# Mutating an antibody against a MoaD/ThiS family protein

The target is a MoaD/ThiS family protein from Candidatus Verstraetearchaeota.

Target sequence: MGKVTVKFYQDIRDAAGVPSVEIEIEGPTPLTFFLENLAGRFERLKPLLGSLQTERAAAIVLVNGRAPIPISSAVLVGGEEISILPMVEGG

Starting antibody Fv, with VH and VL each numbered sequentially: VH: EVQLQESGPSLVKPSQTLSLTCSVTGDSITIDYDNWIRKFPGNKLEYMGYILGESYTRYNPSLESRISITRDTSKNQYYLQLNSVTTEDTATYFCARVDLATRRRYWGQGTTLTVSS VL: QAVVTQESALTTSPGETVTLTCRSSTGAVTTSNHANWVQEKPDHLFTGLIGGTSRRLPGVPARFSGSLIGDKAALTITGAQTEDEAIYFCALYSGTVWVFGGGTKLTVL

This is the structural model for those sequences.
């Protein structure tokens, strides 16, 4: 149906063990459901990904470079690039 | 080689809006943390905020009512706007990038802004 | 608001080991503060040294290391060089914002 590319950055990439992954979806998929399934594939990311729907989210999720607000508002249809970045960076 | 350069006015009057541009060269892509930092007379640094991707921003709470950071990816530029300035906003302003692909940090050379009536 | 405190000045000699510290007014510094260290040389030449408490950034000489010592973040220069004479700032993440310390002027005689 369609492929979604997930890119991991910084310490999140180290925990994932890969810089990116492609995941096929079979139809319109809520981002929150997609992230729950992603947590099942990447055991070291489960706490981080579980935090994303809480007030203490430890990461930023971008869909094609934009943060959905709220995260529950996004539906993936295939072809998206999901970036998972740490909340904390700076110079 | 990635380079950052700040540009904008060197003098602004109180109550006006400060607008600065950070131009990035030598990097063609990627999502990065694009920061603004300022250094006051007396050598104190203040972190102002960042933009990530096209529109995700985080600001220093002390500036939140006055600050806006925006980005134009097609020009490889990002911007600082600071409203209602006072003489206390006199500082050297730096843009800084955290490159997510390489983990490198880049700082501009700084641009000095004086707020004076 | 958190206040981040550093030594105002330290003096060392070439070849010596010197440690700069970074304290928070709100409590012990932990890895959750993501301590960063930045070097400033004339004229406004900023170079990042350490991120995430202890991660040496690309291109930074191995003599620079970051750690936690007691309740503080620390930057250690093992075998100081004359070119290490500079001002060193730490920055601590306070949950919503980075807070810089006042900077330490390191003199290498």
């Amino acid at each position: 149906m369609g492929k979604v590319t997930v890119k991991f950055y910084q310490d999140i990439r180290d925990a994932a063990g890969v810089p990116s992954v492609e995941i096929e979806i079979e139809g319109p998929t809520p981002l929150t459901f997609f992230l729950e399934n992603l947590a099942g594939r990447f055991e070291r990311l489960k706490p981080l990904l579980g935090s994303l729907q809480t007030e203490r989210a430890a990461a930023i999720v971008l869909v094609n470079g934009r943060a959905p607000i709220p995260i529950s508002s996004a539906v993936l249809v295939g072809g998206e690039e999901i970036s998972i970045l740490p909340m904390v960076e700076g110079g | 080689e990635v380079q950052l350069q700040e540009s904008g006015p060197s003098l602004v009057k109180p109550s006006q809006t400060l607008s600065l541009t950070c131009s990035v060269t030598g990097d063609s892509i990627t999502i990065d943390y694009d920061n603004w930092i300022r250094k006051f007379p007396g050598n104190k640094l203040e972190y102002m905020g960042y933009i990530l991707g096209e529109s995700y921003t985080r600001y220093n709470p002390s500036l939140e009512s006055r600050i806006s950071i925006t980005r134009d990816t097609s020009k490889n530029q990002y911007y600082l706007q600071l409203n209602s300035v006072t003489t206390e906003d006199t500082a050297t302003y730096f843009c800084a990038r955290v490159d997510l692909a390489t983990r490198r940090r880049y700082w501009g050379q700084g641009t000095t802004l004086t707020v004076s009536s | 608001q958190a206040v981040v405190t550093q030594e105002s000045a330290l003096t060392t000699s070439p070849g010596e080991t010197v440690t700069l510290t970074c304290r928070s007014s709100t409590g012990a510094v932990t890895t959750s503060n993501h301590a960063n260290w930045v070097q400033e040389k004339p004229d406004h030449l900023f170079t990042g040294l350490i991120g995430g408490t202890s991660r040496r950034l690309p291109g930074v000489p191995a003599r620079f290391s970051g750690s936690l010592i007691g309740d503080k973040a620390a930057l250690t220069i093992t075998g100081a060089q004359t070119e290490d004479e500079a001002i060193y700032f730490c920055a601590l993440y306070s949950g919503t914002v980075w807070v810089f310390g006042g900077g330490t002027k390191l003199t290498v005689l």

All structures and effects described here are computational predictions, and real binding may differ.

## The heavy-chain loops

Q: What does VH Glu54Thr do in CDR-H2? The starting antibody has no reliable placement on the target, so its contacts are unknown.

A: It is expected to hurt. Placement remains uncertain, and the starting design stays the current lead.

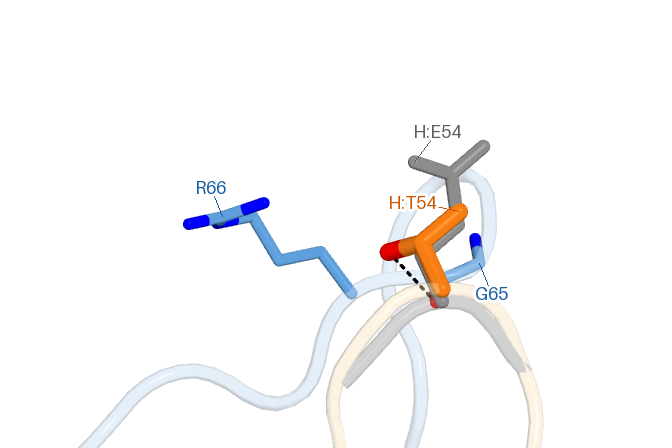
VH Glu54Thr near target Gly65 and Arg66, with the old side chain gray, the new one orange and target residues blue. In every panel, a dashed line is a polar contact in that particular model; the text goes by what most predictions agree on, which may be fewer bonds.

Q: What about VH Ile31Gln, which makes a hydrophobic CDR-H1 position polar?

A: The calculation disfavors it, with no dependable structure to show why.

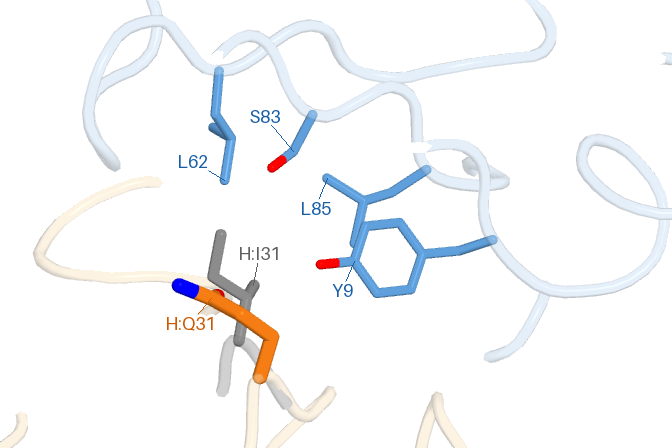
VH Ile31Gln near target Tyr9, Leu62, Ser83 and Leu85.

Q: How does an aromatic ring fare in CDR-H2, with VH Leu52Phe?

A: Predicted affinity decreases. The extra bulk may be responsible, but the binding geometry is unresolved.

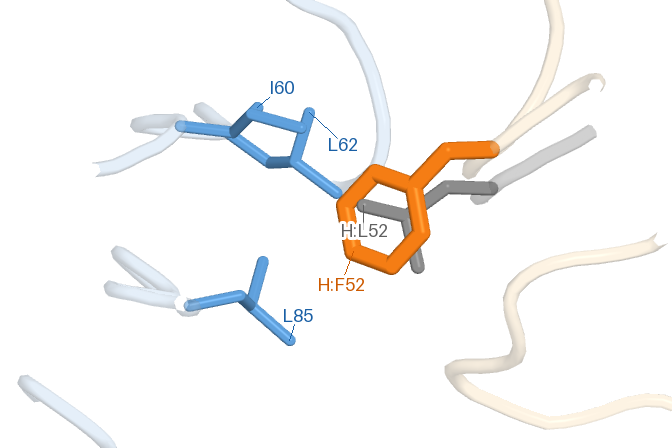
VH Leu52Phe near target Ile60, Leu62 and Leu85.

Q: And removing a ring from CDR-H1, with VH Tyr33Leu?

A: This variant is also disfavored, again without trustworthy contacts to interpret.

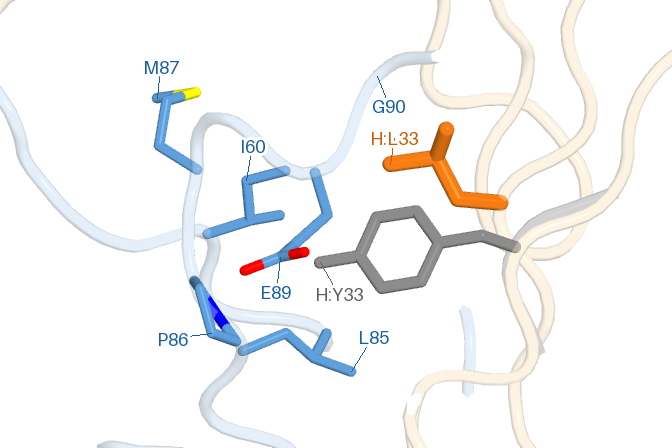
VH Tyr33Leu near target Leu85, Pro86, Glu89 and Gly90.

Q: What happens when VH Asp99Tyr replaces a CDR-H3 charge with a ring?

A: The prediction hardly moves and the complex stays ill-defined, so the aspartate is retained.

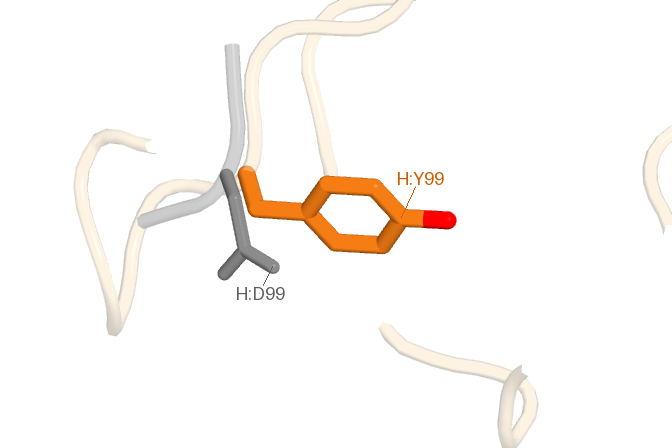
VH Asp99Tyr, with no target residue close enough to draw.

Q: What does VH Ser55Asn do, exchanging a hydroxyl for an amide in CDR-H2?

A: Predicted affinity increases greatly, and this variant becomes the current lead. The antibody now has a well-defined position, with VH Asn55 resting against target Arg66 and Ala67 and hydrogen-bonding to the latter's backbone. The amide probably anchors this target loop in a way that the shorter serine cannot.

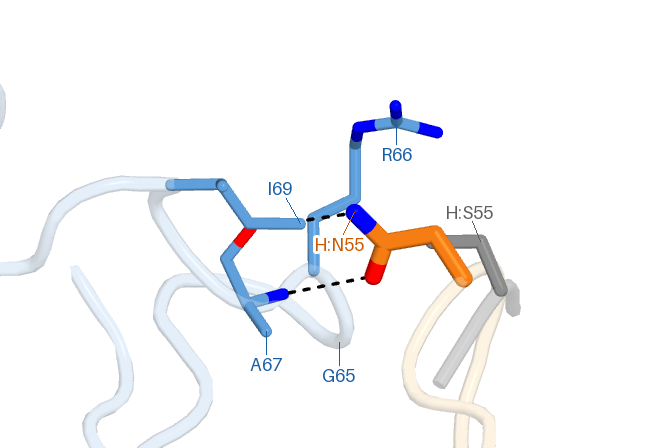
VH Ser55Asn near target Gly65, Arg66, Ala67 and Ile69.

Q: How does VH Glu54Asp fare next door? The glutamate lies against target Arg66 and forms a salt bridge with it, while its backbone hydrogen-bonds to that of target Gly65.

A: The mutation is expected to hurt. Aspartate keeps all these interactions, so the contacts do not explain the loss.

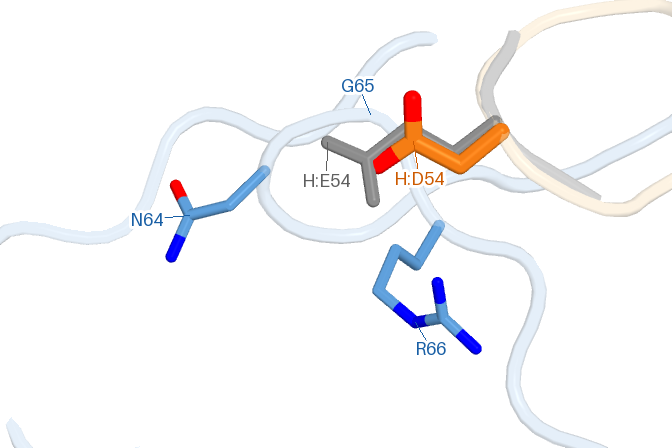
VH Glu54Asp near target Asn64, Gly65 and Arg66.

Q: What about VH Asn55Ala, trimming the side chain that meets target Arg66 and Ala67?

A: Predicted affinity decreases sharply, and the antibody can no longer be placed reliably. Since neither serine nor alanine gives a settled complex, the amide's reach and hydrogen bond likely matter.

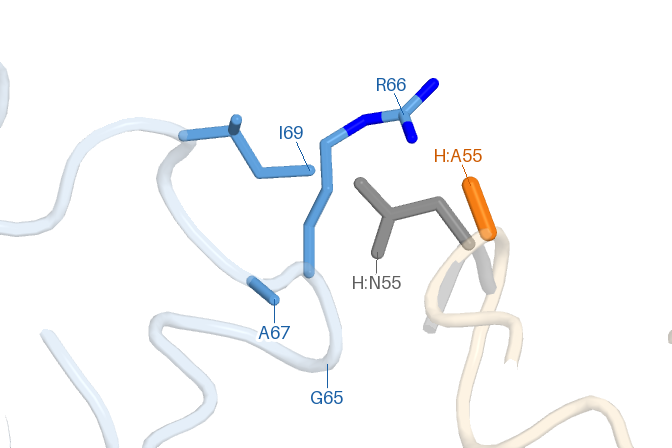
VH Asn55Ala near target Gly65, Arg66, Ala67 and Ile69.

## Around the target's C-terminal tail

Q: In CDR-L3, VL Tyr93 leans on target Val88. What does VL Tyr93Met do?

A: It is disfavored by the calculation. Methionine still touches target Val88, but a flexible chain may make a poorer platform than a flat ring.

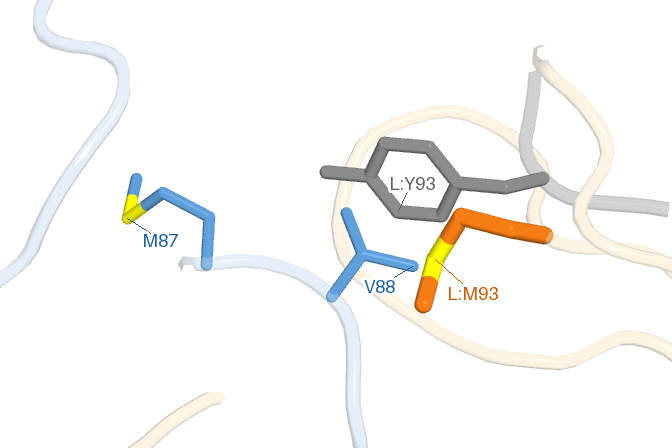
VL Tyr93Met near target Met87 and Val88.

Q: The framework residue VL Gly51 has no consistent target contact. How does VL Gly51Lys fare?

A: It is expected to help, and it joins VH Asn55 in the current lead. The lysine forms a salt bridge with target Glu89. Elsewhere, VL Arg55 gains a salt bridge with target Asp11, VH Tyr33 meets target Leu85, and VH Arg103 hydrogen-bonds to the backbone of target Gln10 as VH Leu100 loses its backbone bond to that residue. Better charge pairing with this acidic surface is a likely reason for the gain.

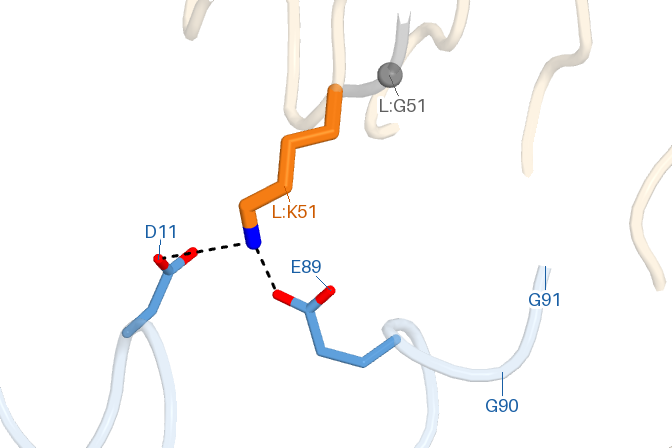
VL Gly51Lys near target Asp11, Glu89, Gly90 and Gly91.

Q: What does VH Tyr33Leu do in this background? The tyrosine now touches target Leu85, Glu89 and Gly90 and hydrogen-bonds to the backbone of target Pro86.

A: Predicted affinity falls steeply. Of those partners, leucine keeps only target Glu89, and VH Tyr50 loses its hydrogen bond to the backbone of target Met87. VH Ile31 gains contact with target Tyr9 and VH Leu100 regains its bond to target Gln10, but these apparently cannot offset a looser hold on the tail.

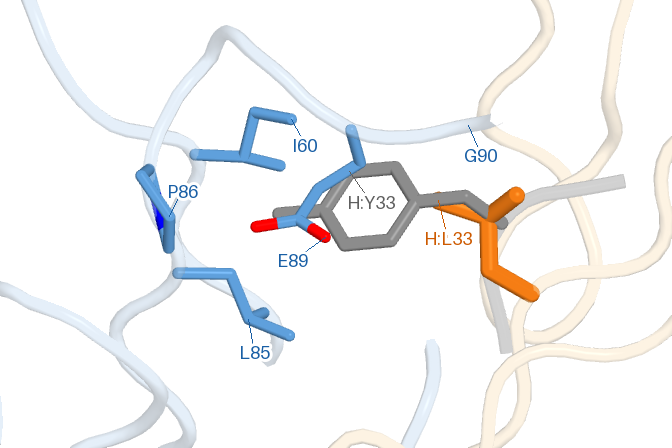
VH Tyr33Leu near target Ile60, Leu85, Pro86, Glu89 and Gly90.

Q: In CDR-L1, VL Asn36 only grazes target Gly91. What about VL Asn36Trp?

A: Predicted affinity is essentially unchanged, so the asparagine stays. Tryptophan does sit against target Gly91, which suggests that added contact alone is not enough.

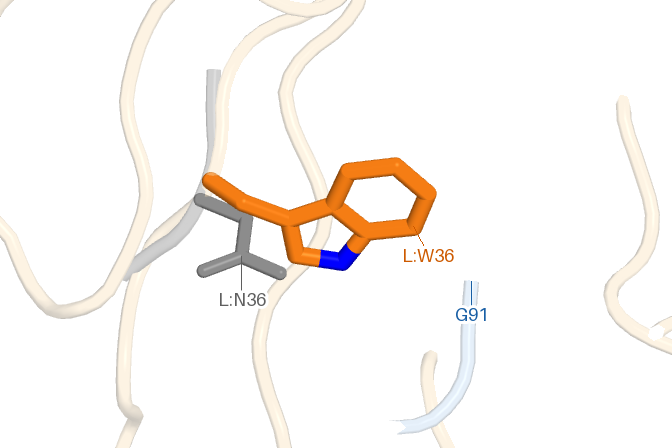
VL Asn36Trp near target Gly91.

## The hydrophobic strand surface and its edge

Q: VH Leu52 rests on target Ile60 and Leu85. What happens with VH Leu52Trp?

A: The calculation strongly disfavors it, and no clear binding arrangement remains. Together with the earlier phenylalanine variant, this suggests too little room for an aromatic ring.

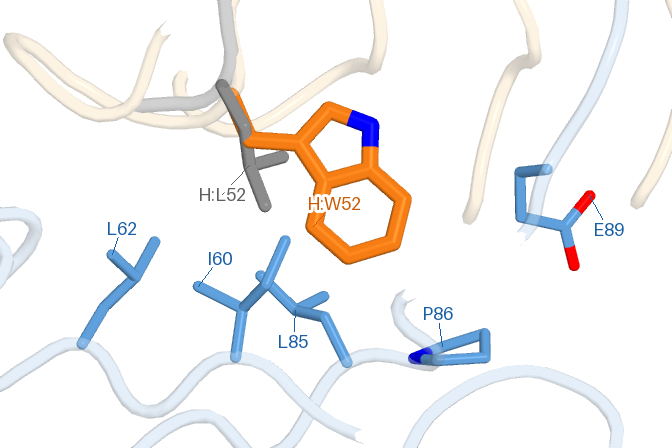
VH Leu52Trp near target Ile60, Leu62 and Leu85.

Q: What about VH Tyr33Phe, which keeps the ring but removes the hydroxyl bonded to the backbone of target Pro86?

A: It is expected to hurt badly. The ring still touches target Glu89 and Gly90 and trades target Leu85 for Ile60, but the hydrogen bond is gone. VH Tyr50 again loses its bond to target Met87, and VH Glu54 loses its salt bridge with target Arg66, while VH Leu100 picks up target Gln10 and Glu89. Leucine and phenylalanine both lack the hydroxyl, so it probably helps align the tail.

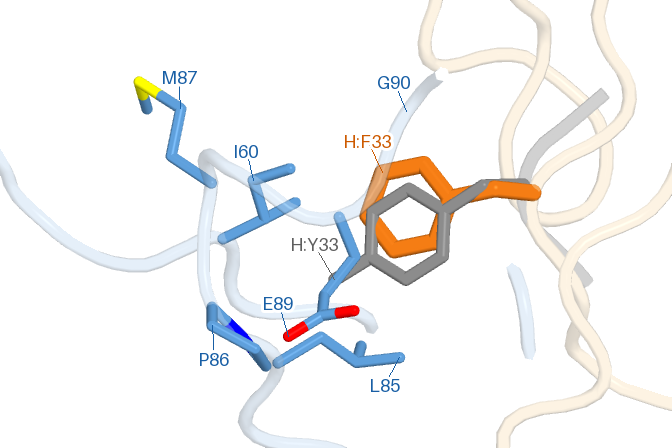
VH Tyr33Phe near target Ile60, Leu85, Pro86, Met87, Glu89 and Gly90.

Q: How does VH Leu52Val fare, shortening the side chain that meets target Ile60 and Leu85?

A: Predicted affinity increases, making this the current lead. Valine touches only target Leu85, which VH Tyr33 no longer contacts, and VH Ile31 reaches target Tyr9. A smaller side chain may let the neighboring loops settle more comfortably, consistent with both aromatic replacements being disfavored.

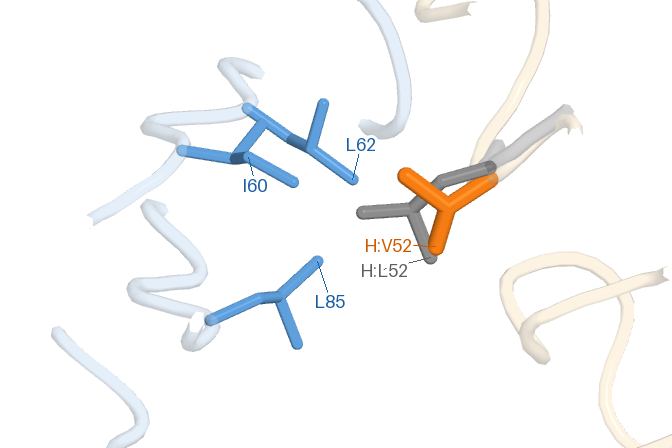
VH Leu52Val near target Ile60, Leu62 and Leu85.

## The whole interface

The best design combines VH Ser55Asn, VH Leu52Val and VL Gly51Lys, and it is predicted to bind far better than the start.

Its sequence: VH: EVQLQESGPSLVKPSQTLSLTCSVTGDSITIDYDNWIRKFPGNKLEYMGYIVGENYTRYNPSLESRISITRDTSKNQYYLQLNSVTTEDTATYFCARVDLATRRRYWGQGTTLTVSS VL: QAVVTQESALTTSPGETVTLTCRSSTGAVTTSNHANWVQEKPDHLFTGLIKGTSRRLPGVPARFSGSLIGDKAALTITGAQTEDEAIYFCALYSGTVWVFGGGTKLTVL

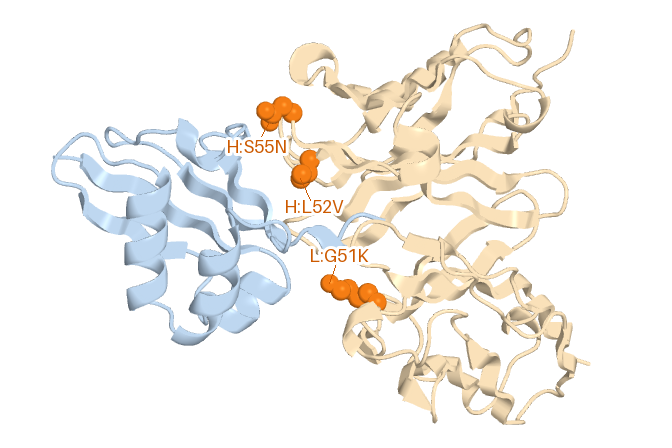
The final complex, with the target pale blue, the antibody pale orange and the mutated side chains as orange spheres.

The predictions favor a binder that grips the backbone of the target's tail. VH Tyr33 and VH Tyr50 hydrogen-bond to target Pro86 and Met87 respectively, VL Trp98 to target Gly90, and VH Asn35 and VH Arg105 to target Gly91. Aromatic side chains, including VL Tyr93, cover target Val88.

They also favor positive charges facing the target's acids: VL Lys51 and VH Arg105 at target Glu89, VL Arg55 at target Asp11 and Asp14, and VH Arg103 at target Asp14. The arginines were never varied, so their roles rest on modelled contacts alone.

Along the target's Gly65 to Ala67 loop, the preferred residues are glutamate at VH 54 and asparagine at VH 55. Against its strands, they are compact and hydrophobic: VH Ile31 and VH Val52. The calculation argues against aromatic bulk at VH 52, shorter side chains at VH 54 or VH 55, and any loss of the VH Tyr33 hydroxyl.